Researcher: This site mixes greasy helix and strand side chains with polar and charged groups, so a binder must cover the former without stranding the latter. The target is a bacterial DUF3718 domain-containing protein, possibly just one domain of it: MKVILFLVISGISNGSDEAFNYQLQKEYTDTKECVQASIIMRKVLRAEDNLQARETDVFAHCEISKEGLNAEEYSQESNKIRRLEKFYTTTKW

The starting binder is a nanobody, numbered sequentially along its chain: QVQLQESGGGLVQAGGSLRLSCAVSGITVSDAHMYWYRQAPGKQRELVAIITDIGLEFYADSAKGRFTISRDNTKNTVYLQMDNLKPEDTAVYYCNAYRGGRSYWGQGTQVTVSS

Modeller: All structures and binding outcomes here are predictions, with no affinity measurements behind them. Each trial is compared with the baseline, the best design so far.

Researcher: Will the target be bound less tightly after Y35Q/Y98N?

Modeller: Yes, less tightly, the prediction says. In the baseline, Tyr35 in CDR1 packs against target Leu45 and hydrogen-bonds to Asn50, while Tyr98 in CDR3 lies against target Asp49 and Asn50. The amides remain polar but probably cannot replace the rings' surface. The variant has no reliable pose, so its contacts are unknown.

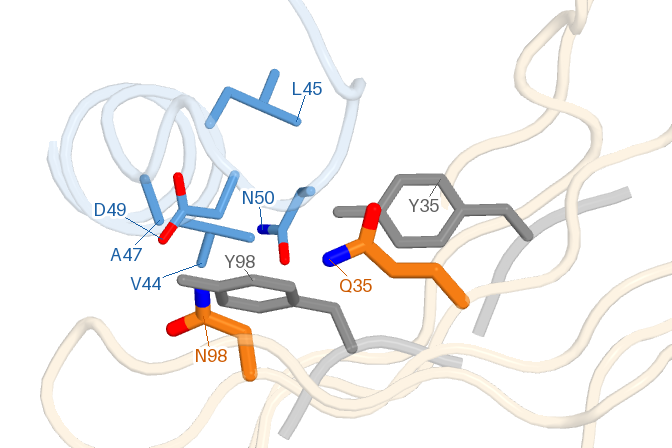
Y35Q/Y98N near target Leu45, Asp49 and Asn50, with old side chains gray, new ones orange and target residues blue. These views use one predicted model apiece and draw its polar contacts as dashes; the text goes by what most predictions agree on, which may be fewer bonds.

Researcher: If you tried I50L/S103T, what would you anticipate?

Modeller: A predicted decline. Ile50 in CDR2 rests on target Leu24, and Ser103 in CDR3 only grazes target Asn50 and Gln52. Moving a branch on residue 50 might spoil the fit, but the pose is uncertain and neither edit is isolated.

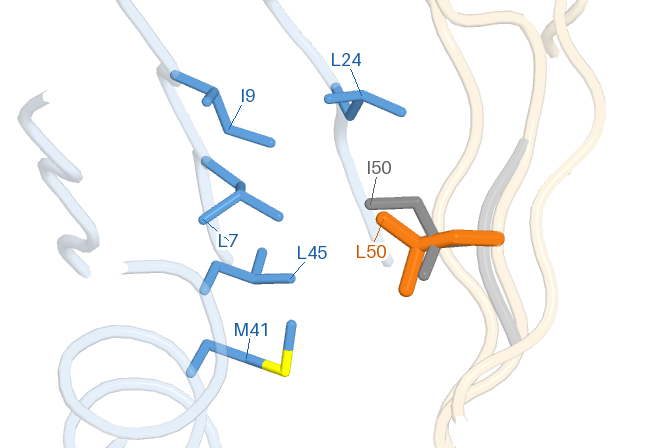
I50L with target Leu24, Met41 and Leu45.

Researcher: Tell me whether L56E/F58I gains or loses affinity.

Modeller: It loses predicted affinity, with no dependable pose. In CDR2, Leu56 covers target Ala37 and Met41, and Phe58 spans target Leu5, Leu7, Leu24, Lys26 and Met41. Putting a carboxylate against a nonpolar helix face is plausibly costly, though the ring is removed too.

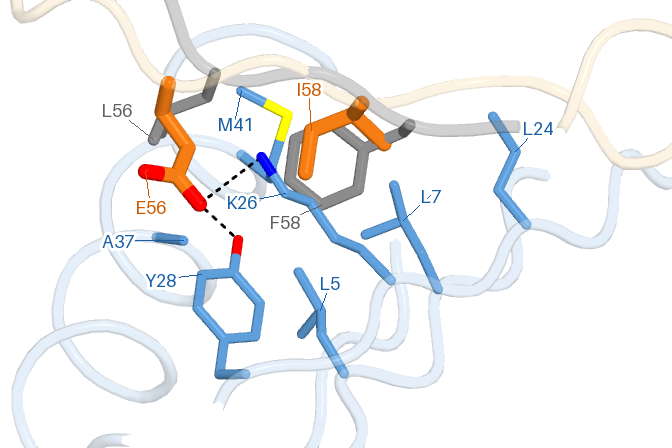
L56E/F58I with target Leu24, Ala37 and Met41.

Researcher: Will binding be weaker after F58W/S103V?

Modeller: Yes, it is predicted to weaken. Tryptophan may be too bulky where binder Phe58 fits between the target's strands and helix, and valine removes a hydroxyl at the interface's edge. Without a trustworthy pose, that remains conjecture.

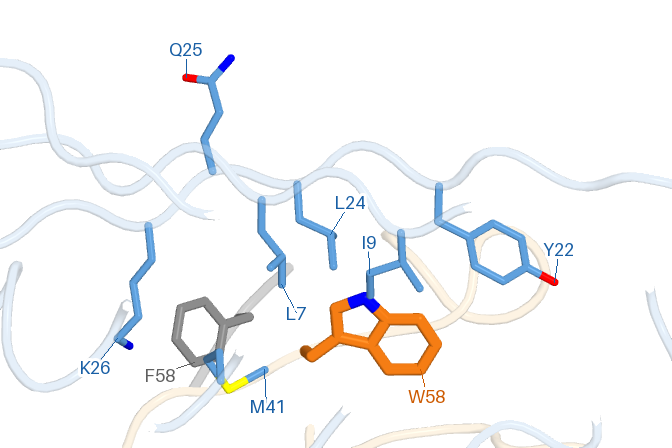
F58W with target Leu7, Leu24 and Met41.

Researcher: What would you anticipate from Y35F/F58L?

Modeller: A decline in modelled binding. Binder Phe35 lacks the hydroxyl that could bond to target Asn50, and Leu58 replaces a flat ring with a forked chain. The complex is too uncertain to apportion blame.

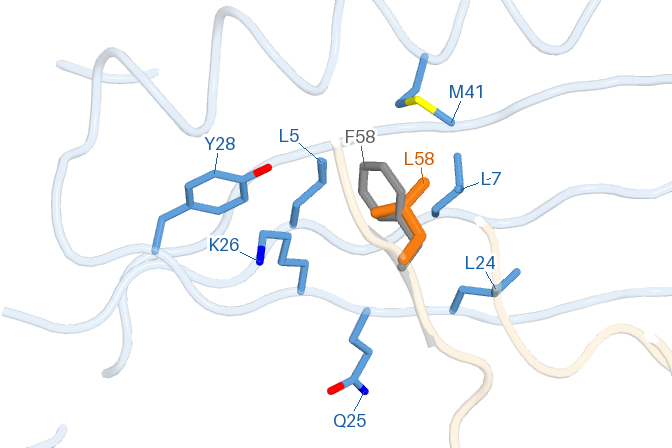
F58L laid onto the baseline pose, with target Leu7, Leu24 and Met41.

Researcher: Does L56I/S103R gain or lose affinity?

Modeller: It is computed to lose affinity. Binder Ile56 stays hydrophobic but branches nearer the backbone, perhaps fitting target Ala37 and Met41 less well. Arg103 adds bulk and charge at the binder's rim. No convincing arrangement emerges to test either idea.

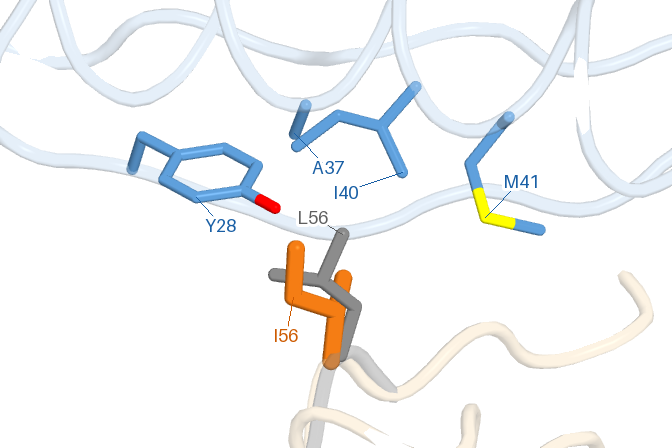
L56I laid onto the baseline pose, with target Ala37, Ile40 and Met41.

Researcher: Will the target be held less tightly after F58Y/Y59F?

Modeller: Yes, according to the prediction, which leaves the pose unsettled. Tyr59 in CDR2 bonds backbone to backbone with target Gln25, something phenylalanine could also do. Binder Tyr58 would bring a hydroxyl into mostly greasy surroundings, a possible cost.

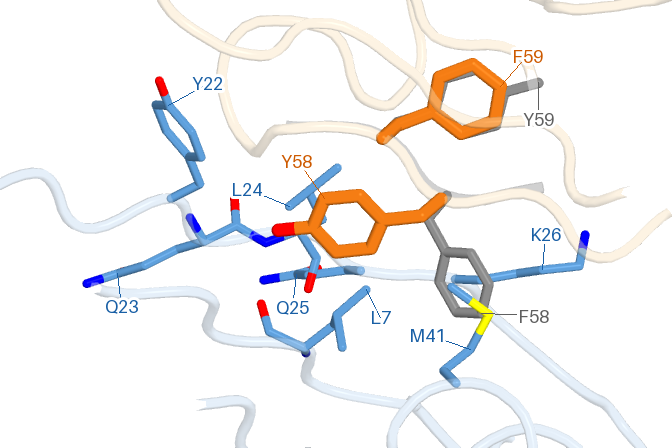
F58Y/Y59F laid onto the baseline pose, with target Leu24, Gln25 and Lys26.

Researcher: If you tried L56V/Y98H, what would you expect?

Modeller: A predicted decline. Both binder side chains shrink, so valine may fall short of target Ala37 and Met41, and histidine may cover less of target Asp49 and Asn50. Their new contacts cannot be established.

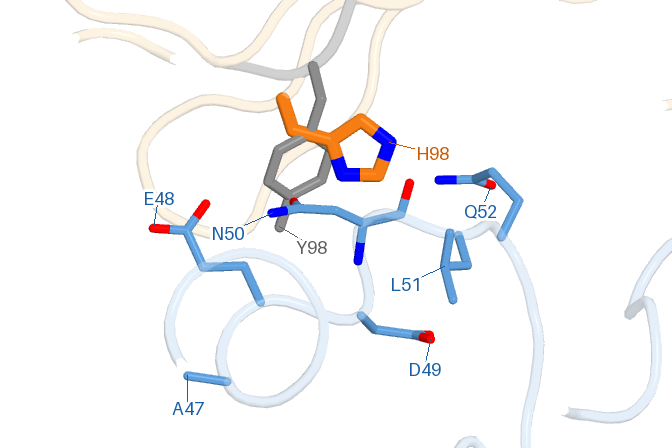
Y98H with target Glu48, Asp49 and Asn50.

Researcher: Tell me whether H33L/I54M gains or loses affinity.

Modeller: It loses affinity in the model. His33 in CDR1 touches target Val44, and Ile54 in CDR2 touches target Ile40. Greasy replacements look reasonable for those partners, yet no credible pose results, and the old contacts do not explain why.

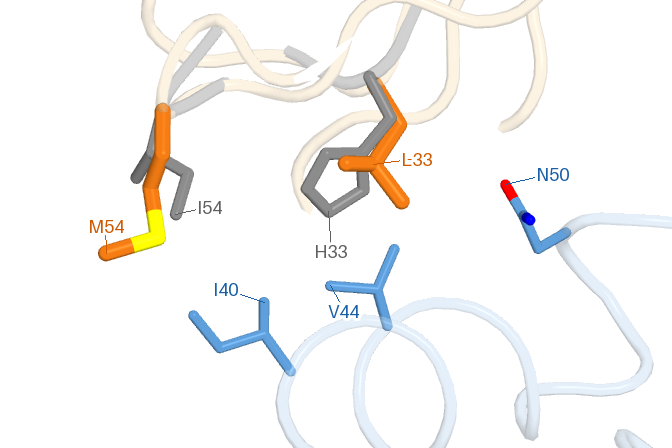
H33L/I54M laid onto the baseline pose, with target Ile40 and Val44.

Researcher: Will binding be weaker after E57P/Y98F?

Modeller: Yes, weaker in the prediction, and the placement is doubtful. Glu57 in CDR2 only brushes target Lys26, but proline removes its charge and constrains the backbone. Binder Phe98 offers no hydroxyl to target Asp49 and Asn50. Either could matter.

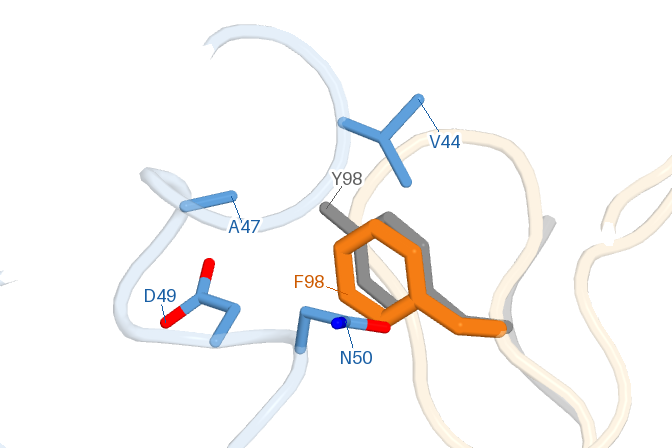
Y98F laid onto the baseline pose, with target Asp49 and Asn50.

Researcher: What outcome would you anticipate for Y35P/Y98A?

Modeller: A computed decline, without a well-defined complex. The binder gives up both rings facing target Leu45, Asp49 and Asn50, and proline may also disturb its own strand.

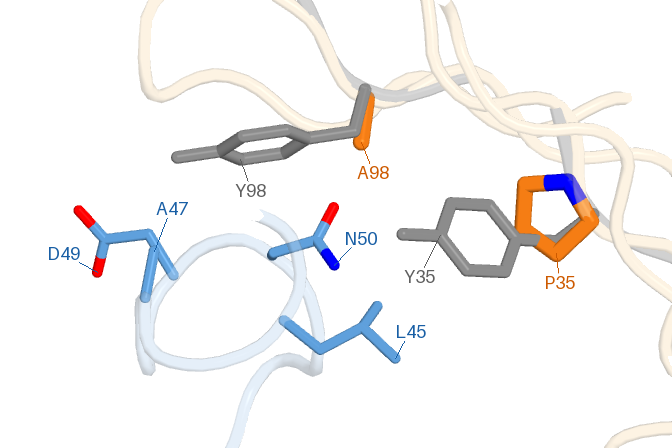
Y35P/Y98A laid onto the baseline pose, with target Leu45, Asp49 and Asn50.

Researcher: Does I54L/G101S gain or lose affinity?

Modeller: Neither; predicted affinity is about unchanged. Binder Leu54 only skims target Ile40, where isoleucine packs against it. Ser101 in CDR3, like glycine, hardly meets target Asp49, but binder Tyr98 gains a hydrogen bond to that aspartate. These shifts may offset each other. The starting design remains the baseline.

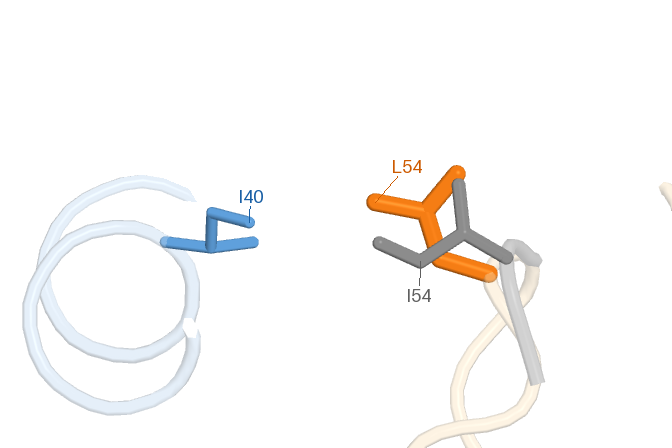
I54L with target Ile40.

Researcher: Will the target be bound less tightly after Y35L/F58I?

Modeller: Yes, that is the prediction. Binder Leu35 cannot make tyrosine's hydrogen bond to target Asn50, and Ile58 reshapes the contact around target Leu24 and Met41. The pose is unreliable, and isoleucine again comes with another edit, so its own effect is unknown.

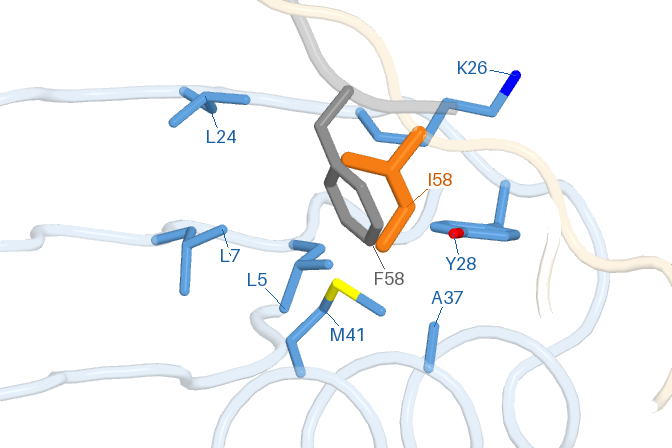
F58I with target Leu7, Leu24 and Met41.

Researcher: If you tried F58V/Y59W, what would you anticipate?

Modeller: A large predicted improvement, and this becomes the baseline. Binder Val58 keeps target Leu7, Leu24 and Met41 but lets go of Leu5 and Lys26. Trp59 retains the backbone bond to target Gln25 and adds packing against Lys26.

Elsewhere, binder Ile50 reaches target Met41, binder Glu57 forms a salt bridge with target Lys26, and binder Asp61 bonds backbone to backbone with target Gln23. Binder Lys64 loses its hydrogen bond to target Gln25. Valine, the smallest residue tried at 58, may let CDR2 settle closer, though the credit belongs to the pair.

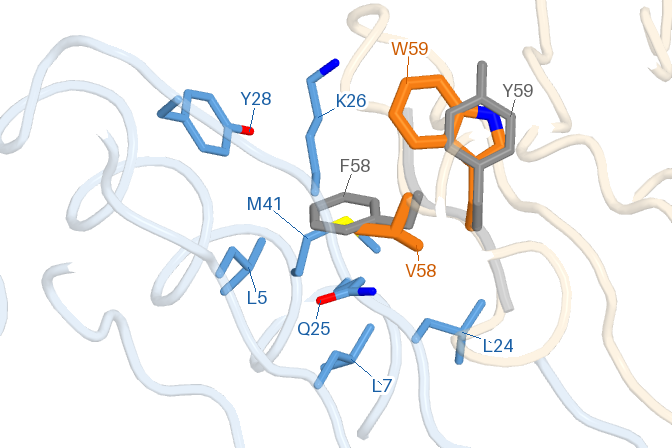
F58V/Y59W with target Leu7, Leu24, Gln25, Lys26 and Met41.

Researcher: Tell me whether H33N/E57D gains or loses affinity.

Modeller: It gains predicted affinity, and both edits join the baseline. Binder residue 33 trades packing on target Val44 for a hydrogen bond to Glu48, which suits asparagine's amide and is impossible for the leucine tried earlier. The shorter binder Asp57 keeps the salt bridge to target Lys26 and also packs against it.

Binder Trp59 adds contact with target Gln25. In the framework, Arg45 loses its backbone hydrogen bond to target Tyr22, and Trp105 its packing on target Gln52. The gains seemingly outweigh those losses.

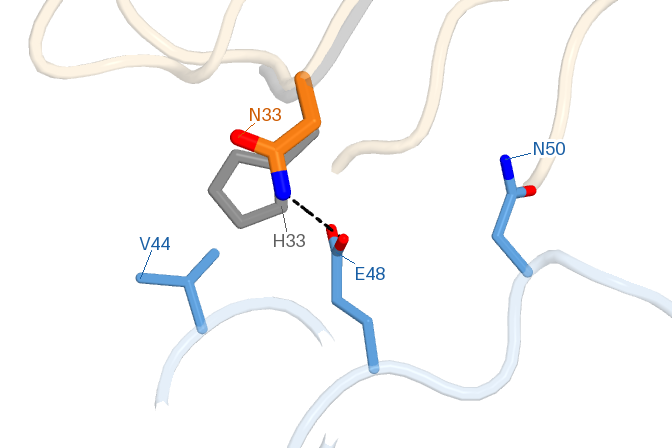
H33N with target Val44, Glu48 and Asn50.

Researcher: Will binding be weaker after W59Y/Y98R?

Modeller: No, it is predicted to be tighter, and both edits are kept. Restoring binder Tyr59 preserves the backbone bond to target Gln25 but gives up tryptophan's packing on Gln25, Lys26 and Glu27. Binder Arg98 touches target Glu48, whereas tyrosine by now covers Glu48, Asp49 and Asn50. A positive charge may suit this acidic loop, unlike the neutral replacements tried earlier, although no salt bridge is modelled.

Binder Lys64 regains its hydrogen bond to target Gln25 and packs there, Trp105 hydrogen-bonds to target Gln52, and Asp61 loses its hold on target Gln23. With direct packing reduced, the contacts only partly explain the gain.

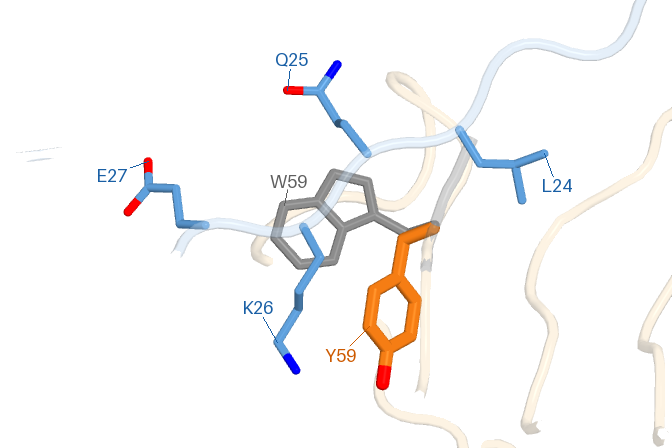
W59Y with target Gln25, Lys26 and Glu27.

Researcher: Which design is best overall?

Modeller: This last baseline, which carries H33N/E57D/F58V/Y98R. It has a confidently modelled interface and is predicted to bind far better than the start: QVQLQESGGGLVQAGGSLRLSCAVSGITVSDANMYWYRQAPGKQRELVAIITDIGLDVYADSAKGRFTISRDNTKNTVYLQMDNLKPEDTAVYYCNARRGGRSYWGQGTQVTVSS

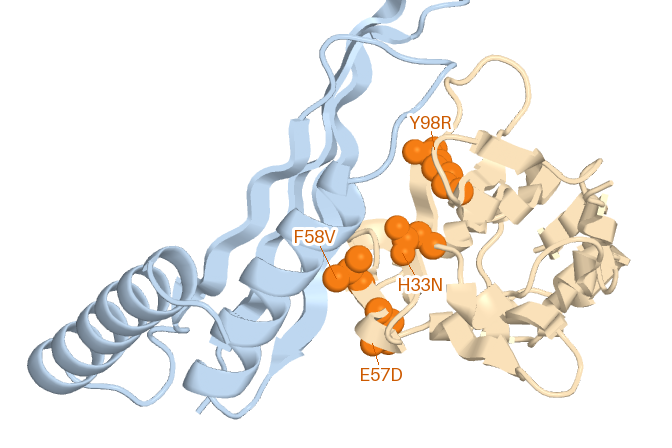
The final complex, target pale blue and binder pale orange, with side chains that differ from the start as orange spheres.

Researcher: What does this target want from a binder?

Modeller: The predictions favor a hydrophobic core with polar partners around it. Binder Thr52, Ile54 and Leu56 cover the target helix at Ala37, Ile40, Met41 and Val44. Binder Tyr37, Leu47 and Ile50 cover the target strand at Tyr22 and Leu24, while compact Val58 links target Leu24 and Met41.

Around that core, they favor an acid at binder position 57 for target Lys26, and a backbone bond from position 59 to target Gln25, supported by binder Asp61 and Lys64. Tyrosine or tryptophan serves at 59. Target Glu48 takes hydrogen bonds from binder Asn33 and Tyr35, with Arg98 alongside. At the edges, binder Gln44 and Trp105 bond to target Glu18 and Gln52.

The predictions discourage replacing binder Tyr35 or Leu56, putting anything larger than valine at 58, and leaving position 98 without either tyrosine's hydroxyl or arginine's charge. Every trial pairs its edits, so these are tendencies rather than verdicts on single residues.